# Side-chain choices in a minibinder for SarZ

The starting design is a 63-residue minibinder that lays two helices against the HTH-type transcriptional regulator SarZ.

Target: MTNTTAPDKSLSATKVSNVDLQLCFALYSASLSMTKTYKPLLSKLKLTYPQYLVLLVLWEKDGMTVNSISERLFSDSGTLTPLLKRLEKLGMIQRQRAREDERKVIITLTEAGRLLQTESTNVHSQIACSTGCTITELQALNNQLIMLRTNLIKNLNTV

Starting design: SDELLELLEDHFRDQAEMFEQELKDVKEDEGDEEEKEKDVEAYRRHFFEQAETFEFWKNWLLQ

Computed backbone of the complex, before any changes:
């Protein structure tokens, strides 16, 4: 057999295995669909999706370290640095080493970066419309996804 | 399934284009060559992981 299903166990074990693969793909493909939906809207702002996510974080709280941003985005700080350098080249942020600790790089919005937030309202509205969901449905979905992520991260830390 | 395959193909194509442009930007960036090499390796690793994920789901859909 070239494409073997999971080892046979009880009916519940087999169905759980198949559902797990379907959930994994549902999460993956939903994320791809969301990114694709953002792309034409963000192109008008000359941003990639990861760049937009960084700005969303900074619009909530400016003057963050690179590590703090990576924690908020659940990303590796090593992959974040080149993206931040690109945002700086675009004139949206500034990167400065902290006076008290030259190993810390502080990220602040420029005036252009702050002004770009006004354009994000339109992006948010159009994304919300694209989902075909009510605001209440989107909030419920978001809460369920946060709970799933929190539980998965917690279990990784406990072995 | 043809619609999902198209989604995967479009996404991977977009990611490859973004990766190529970001590598170009890093290589042209002014700064420490050791830091630039670290940035290139981080980008390469990230893209490789995405490519592996894409290939896994593509093969799964084609079964």
């Amino acid at each position: 057999m070239t494409n073997t299903t999971a080892p046979d166990k009880s009916l519940s074990a087999t169905k759980v295995s198949n559902v797990d693969l379907q959930l994994c793909f549902a999460l993956y493909s939903a994320s791809l669909s969301m990114t694709k939906t953002y792309k034409p809207l963000l192109s008008k702002l000359k941003l990639t999706y990861p760049q937009y996510l960084v700005l969303l974080v900074l619009w909530e709280k400016d003057g963050m370290t690179v590590n703090s941003i990576s924690e908020r985005l659940f990303s590796d700080s090593g992959t974040l640095t080149p993206l931040l350098k690109r945002l700086e080249k675009l004139g949206m942020i500034q990167r400065q080493r902290a006076r008290e600790d030259e190993r810390k790089v502080i990220i602040t919005l420029t005036e252009a970066g702050r002004l770009l937030q006004t354009e994000s309202t339109n992006v948010h509205s159009q994304i919300a419309c694209s989902t075909g969901c009510t605001i209440t449905e989107l909030q419920a979905l978001n809460n369920q996804l946060i709970m799933l992520r929190t539980n998965l991260i917690k279990n990784l830390n406990t072995v | 399934s043809d619609e999902l395959l198209e989604l995967l193909e479009d996404h991977f194509r977009d990611q490859a284009e973004m990766f190529e442009q970001e590598l170009k930007d890093v290589k042209e960036d002014e700064g420490d060559e050791e830091e630039k090499e670290k940035d290139v390796e981080a980008y390469r690793r990230h893209f490789f992981e995405q490519a592996e994920t894409f290939e896994f789901w593509k093969n799964w859909l084609l079964q």

Binder Leu4, Leu7, Leu8, Trp57, Trp60 and Leu61 cover a hydrophobic patch around target Phe25, Tyr28 and Leu32. Binder Tyr43 rests on target Pro82, while binder aspartates pair with target Lys36, Lys39, Lys85 and Arg86. All structures and binding effects here are computed, not measured. Below, residues belong to the binder unless marked as the target's.

## Round 1: leucine 7 to lysine, phenylalanine 54 to methionine

Leu7 rests against target Leu32, and Phe54 grazes target Tyr28. Does this variant bind more strongly than the starting design?

Prediction: No, more weakly. No reliable pose emerges, and neither substitution can be blamed alone.

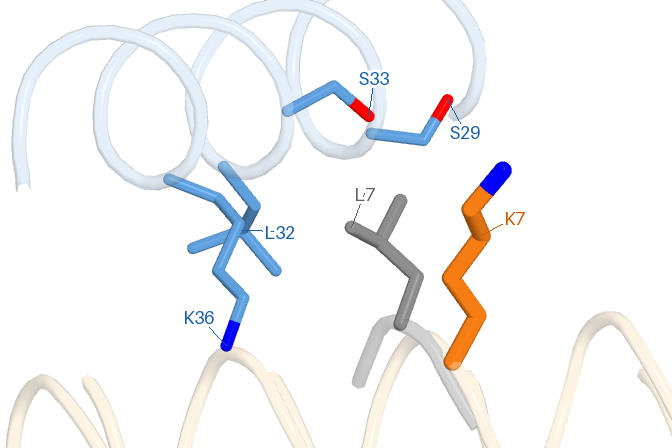
Leucine 7 (gray, old) to lysine (orange, new), with target Ser29, Leu32, Ser33 and Lys36 in blue. Throughout, dashed lines are the polar contacts of just the one model drawn; a bond that most other predictions lack is treated as absent in the text.

## Round 2: phenylalanine 54 to leucine

Phe54, on the second helix, only brushes target Tyr28. How does leucine affect binding?

Prediction: Binding improves, making this the current lead. Leu54 also just brushes that tyrosine. Elsewhere, Glu22 and Asp29 gain salt bridges to target Arg86 and Lys89, and Tyr43 hydrogen-bonds to target Pro82's backbone, while Leu8 loosens from target Phe25 and Leu32. The smaller side chain may let the helices settle differently.

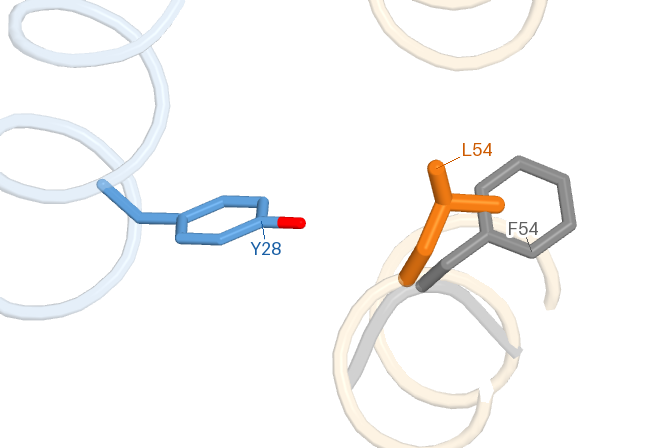
Phenylalanine 54 to leucine, beside target Tyr28.

## Round 3: glutamate 22 to aspartate

Glu22, on the first helix, pairs with target Arg86. Does shortening it raise binding?

Prediction: It doesn't; binding is about level, so Glu22 stays. Asp22 keeps the bridge and meets target Pro82, while other salt bridges change partners. Either acid seems adequate.

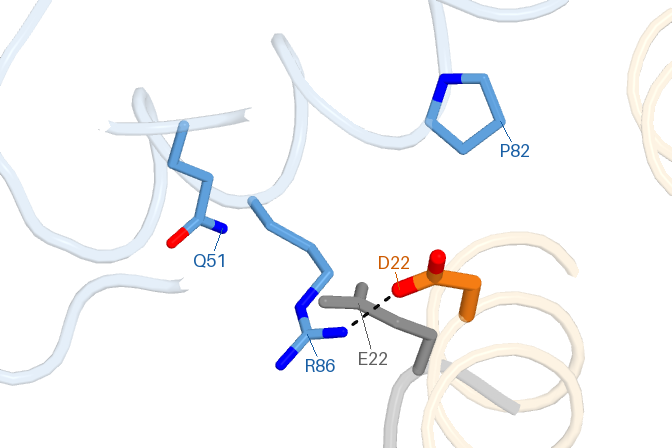
Glutamate 22 to aspartate, with target Gln51, Pro82 and Arg86.

## Round 4: tryptophan 57 to methionine

Trp57 spans target Leu21, Cys24, Phe25 and Tyr28. Is the methionine variant stronger than the current lead?

Prediction: No, far weaker, with no dependable pose. A slim, flexible chain probably cannot cover the patch as the broad indole ring does.

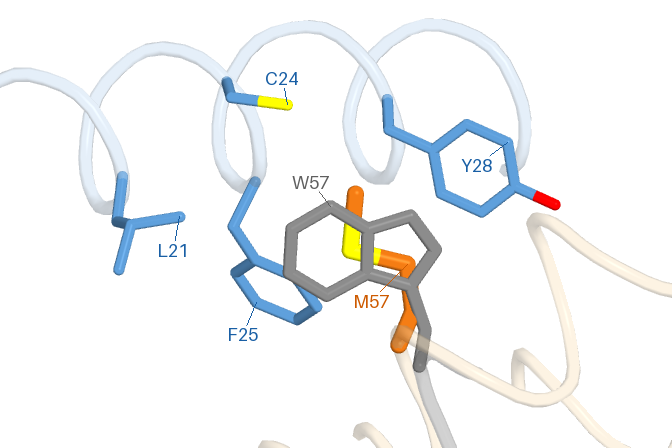
Tryptophan 57 to methionine, with target Leu21, Cys24, Phe25 and Tyr28.

## Round 5: alanine 42 to aspartate

Ala42, on the second helix, skims target Gly78 and Pro82. What does aspartate do to binding?

Prediction: Binding is essentially unchanged, and alanine stays. Asp42 hardly reaches target Gly78 and finds no charged partner. Tyr43 loses its hydrogen bond at no evident cost.

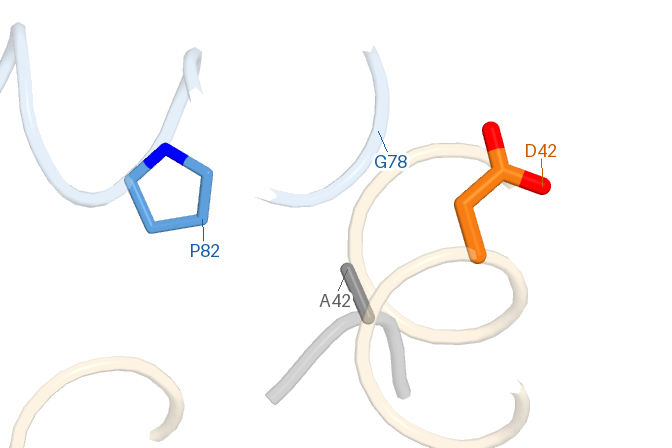
Alanine 42 to aspartate, near target Gly78 and Pro82.

## Round 6: tyrosine 43 to tryptophan

Tyr43 lies against target Pro82 and hydrogen-bonds to its backbone. Does tryptophan raise binding?

Prediction: It doesn't; it lowers it sharply, leaving the pose uncertain. Losing the hydrogen bond is tolerated in round 5, so the larger ring's fit is the likelier problem.

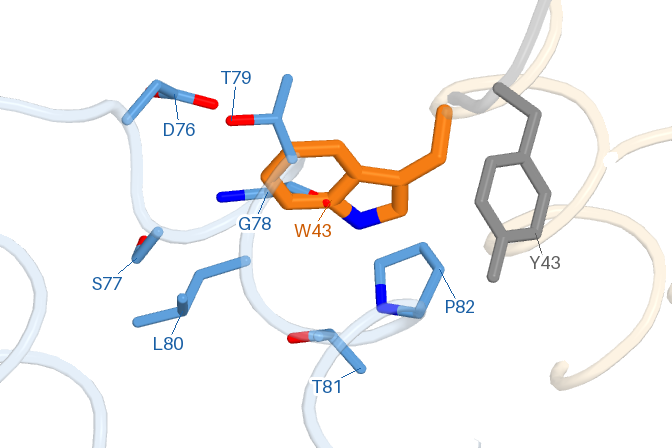
Tyrosine 43 to tryptophan, overlaid on the earlier design's pose, with target Asp76 through Pro82.

## Round 7: leucine 8 to aspartate

Leu8, on the first helix, lightly contacts target Tyr28 and Leu32. Does aspartate make a stronger binder?

Prediction: No, a much weaker one that cannot be placed reliably. Aspartate may be costly to bury, and it also favors helices less than leucine does.

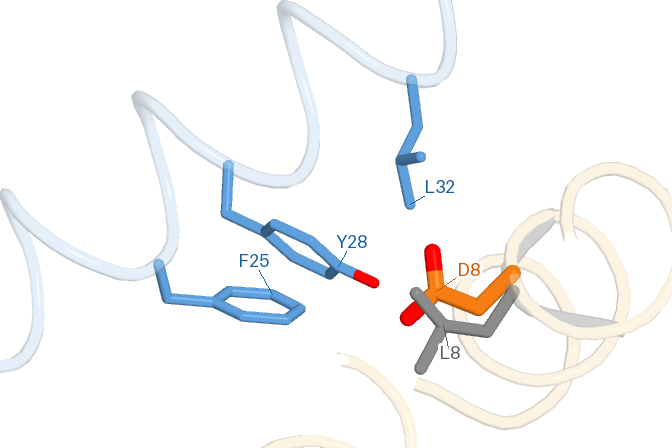
Leucine 8 to aspartate, with target Phe25, Tyr28 and Leu32.

## Round 8: leucine 7 to lysine

Leu7 sits against target Leu32. How does lysine alone change the current lead's binding?

Prediction: Binding is severely impaired, and no clear pose emerges. A charged tip probably suits the target's leucine poorly.

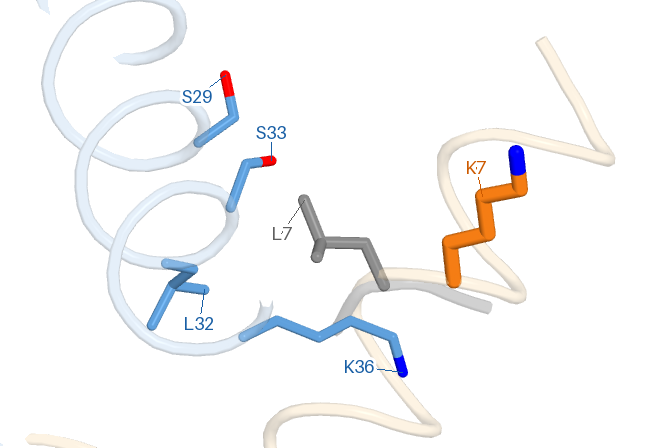
Leucine 7 to lysine, with target Ser29, Leu32, Ser33 and Lys36.

## Round 9: leucine 7 to threonine

Threonine puts a small, uncharged side chain where Leu7 meets target Leu32. Does it raise binding?

Prediction: It doesn't; binding falls steeply, without a trustworthy pose. Charge is evidently not the only concern, and leucine's reach and nonpolar surface likely matter.

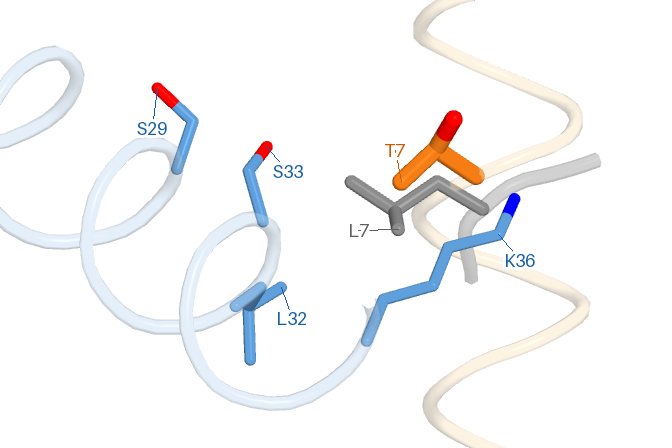
Leucine 7 to threonine, with target Ser29, Leu32, Ser33 and Lys36.

## Round 10: leucine 8 to tyrosine

Leu8 only grazes target Tyr28 and Leu32. Is the tyrosine variant stronger than the current lead?

Prediction: No, weaker. Tyr8 presses against both and new packing appears elsewhere, but Glu22, Asp29 and Glu35 lose their salt bridges to target Arg86, Lys89 and Lys85. The ring may shift the binder at the expense of its far end.

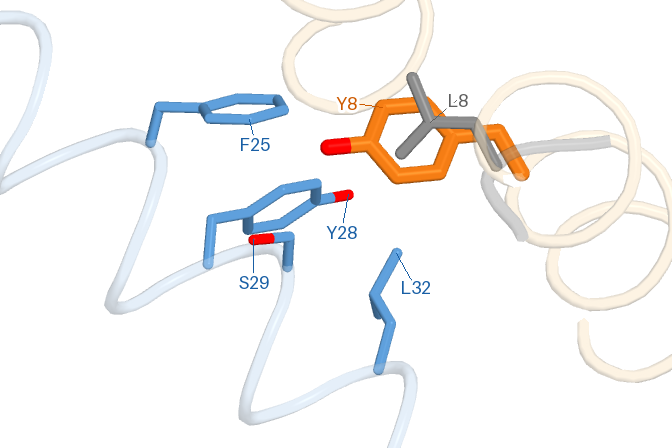
Leucine 8 to tyrosine, with target Phe25, Tyr28, Ser29 and Leu32.

## Round 11: leucine 7 to valine, tryptophan 60 to asparagine

Leu7 contacts target Leu32, while Trp60 covers target Leu21 and Phe25. What happens to binding?

Prediction: It is greatly impaired, and the pose is unresolved. Both substitutions remove hydrophobic surface, a plausible cause, but their effects cannot be separated.

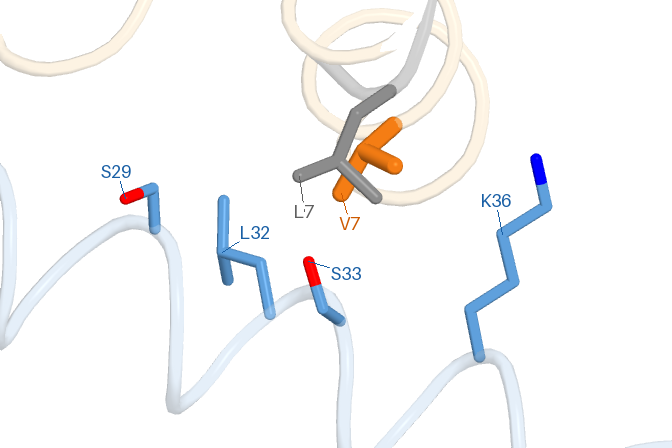
Leucine 7 to valine, with target Ser29, Leu32, Ser33 and Lys36.

## Round 12: leucine 8 to serine

Leu8 borders target Tyr28 and Leu32. Does serine raise binding?

Prediction: It doesn't; it lowers it greatly, with no reliable pose. Both small polar replacements fare worse than tyrosine, suggesting that hydrophobic bulk matters here despite the light contact.

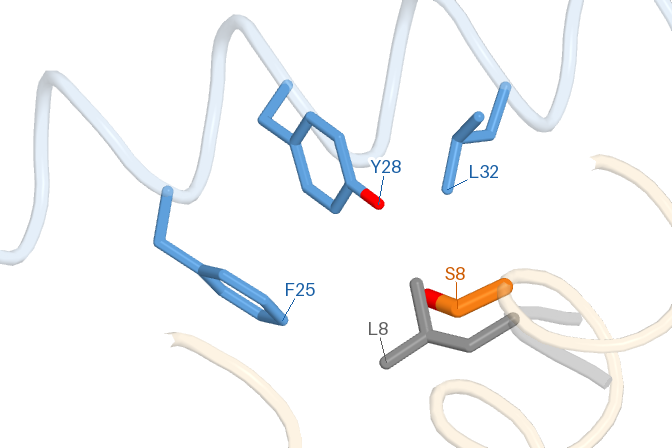
Leucine 8 to serine, with target Phe25, Tyr28 and Leu32.

## Round 13: aspartate 25 to tryptophan, threonine 53 to lysine

Asp25 forms a salt bridge with target Arg86, and Thr53 leans on target Tyr28. Is this variant a stronger binder?

Prediction: Yes, far stronger, and it becomes the current lead. Trp25 lies against target Arg86, which loses its bridges to positions 22 and 25. Lys53 and now Leu54 press on target Tyr28, and Ala42 closes onto target Gly78. An indole can stack on arginine, and lysine's long chain can lie along a ring; either or both may explain the gain.

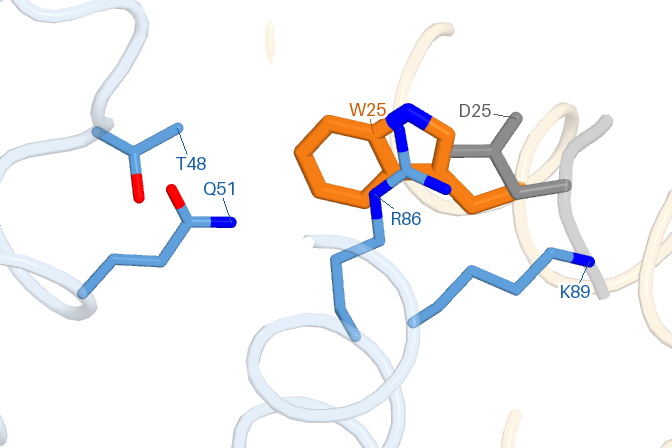
Aspartate 25 to tryptophan, with target Thr48, Gln51, Arg86 and Lys89.

## Round 14: histidine 11 to serine

His11, on the first helix, touches target Leu32. How does serine affect binding?

Prediction: Binding improves, and Ser11 joins the current lead. It keeps that contact, and Asp10 settles against target Lys36, though Trp60 leaves target Gln22. Less bulk may let the helix sit closer.

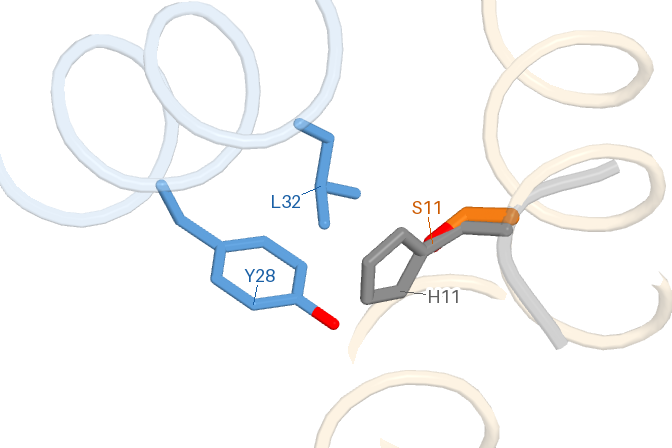
Histidine 11 to serine, with target Tyr28 and Leu32.

## Round 15: alanine 42 to arginine

Ala42 now nestles against target Gly78. Does arginine raise binding?

Prediction: It doesn't; it lowers it. Arg42 contacts target Pro82 instead, Asp39 loses that proline, and His46 loses target Thr79. The long side chain probably crowds its neighbors.

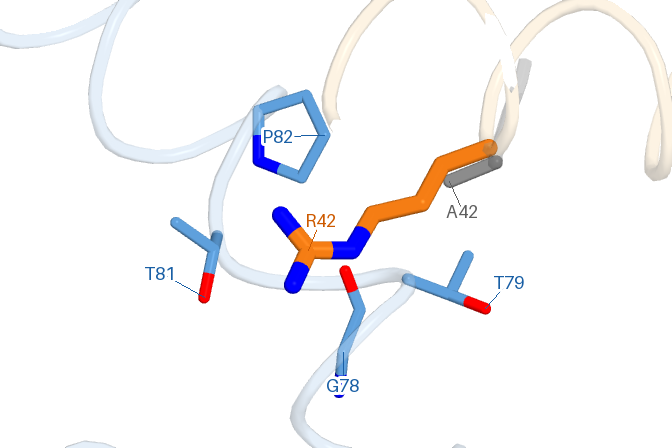
Alanine 42 to arginine, with target Gly78, Thr79, Thr81 and Pro82.

## Round 16: leucine 54 to isoleucine

Leu54 meets target Tyr28 through packing and a backbone hydrogen bond. Does its isomer make a stronger binder?

Prediction: No, a roughly equivalent one, so leucine stays. Ile54 merely brushes the tyrosine, suggesting that close contact here contributes little.

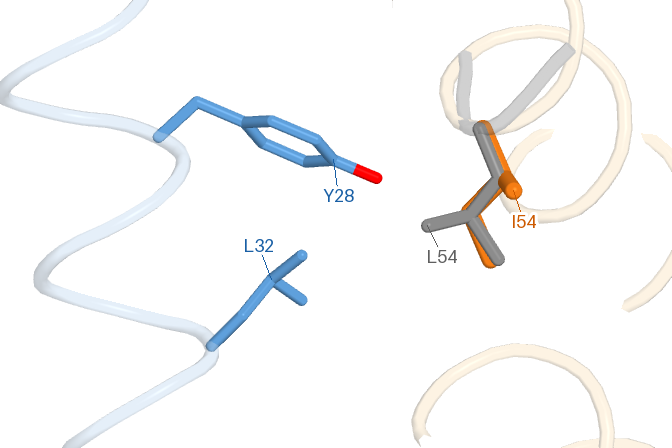
Leucine 54 to isoleucine, with target Tyr28 and Leu32.

## Round 17: aspartate 14 to glutamine, methionine 18 to asparagine

On the first helix, Asp14 pairs with target Lys39 and Met18 rests on target Thr48. How does binding respond?

Prediction: It is impaired. Gln14 trades the salt bridge for a hydrogen bond, and Asn18 makes no lasting target contact. Either loss could be responsible.

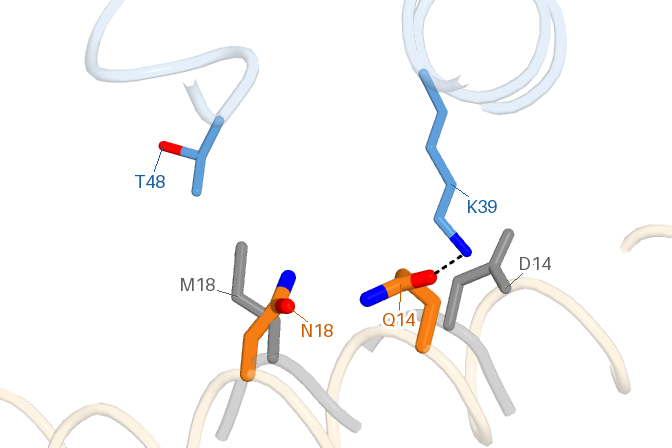
Aspartate 14 to glutamine and methionine 18 to asparagine, with target Lys39 and Thr48.

## Round 18: aspartate 14 to glutamine, tryptophan 25 to glutamate

Asp14 bridges to target Lys39, and Trp25 lies on target Arg86. Does replacing both raise binding?

Prediction: It doesn't; binding drops sharply. Gln14 touches target Lys39 without a salt bridge, and Glu25 leaves the arginine to pair with target Lys89. The steeper fall than in round 17 hints that Trp25 matters, though no variant isolates it.

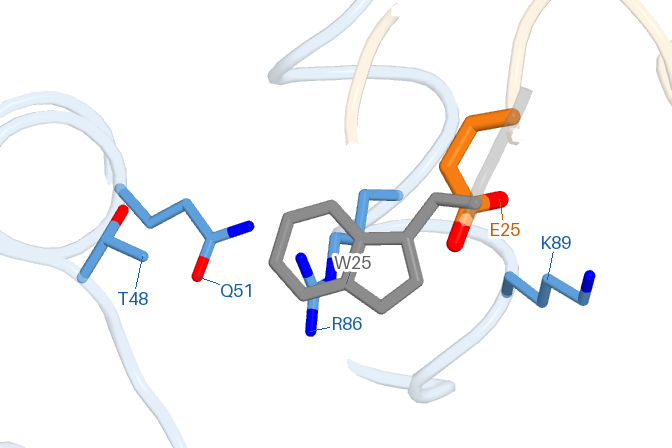
Tryptophan 25 to glutamate, with target Thr48, Gln51, Arg86 and Lys89.

## The resulting design

The best design carries phenylalanine 54 to leucine, aspartate 25 to tryptophan, threonine 53 to lysine and histidine 11 to serine. It is predicted to bind far better than the start, with a confidently modelled interface.

Final design: SDELLELLEDSFRDQAEMFEQELKWVKEDEGDEEEKEKDVEAYRRHFFEQAEKLEFWKNWLLQ

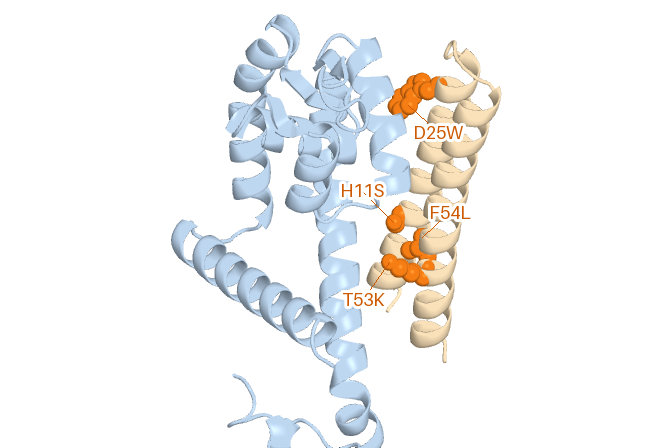
The final complex, with the target pale blue, the binder pale orange and the substituted side chains as orange spheres.

## What SarZ wants from a binder

The predictions favor hydrophobic cover for target Leu21, Phe25, Tyr28 and Leu32: leucines at 7 and 8, tryptophan at 57 and possibly at 60, which is changed only in a pair. Nearby, they prefer a small serine at 11 and leucine or isoleucine at 54.

Further along, they favor tyrosine at 43 against target Pro82 and a short side chain at 42, with either acid serving at 22. Paired substitutions support Trp25 on target Arg86 together with Lys53 on target Tyr28, and Asp14 at target Lys39 together with Met18 at target Thr48.

They disfavor charged or small polar residues at 7 and 8, a slimmer side chain at 57, and much extra bulk at 8, 42 or 43. A closer local contact can come with weaker predicted binding, so each substitution is best judged across the whole interface.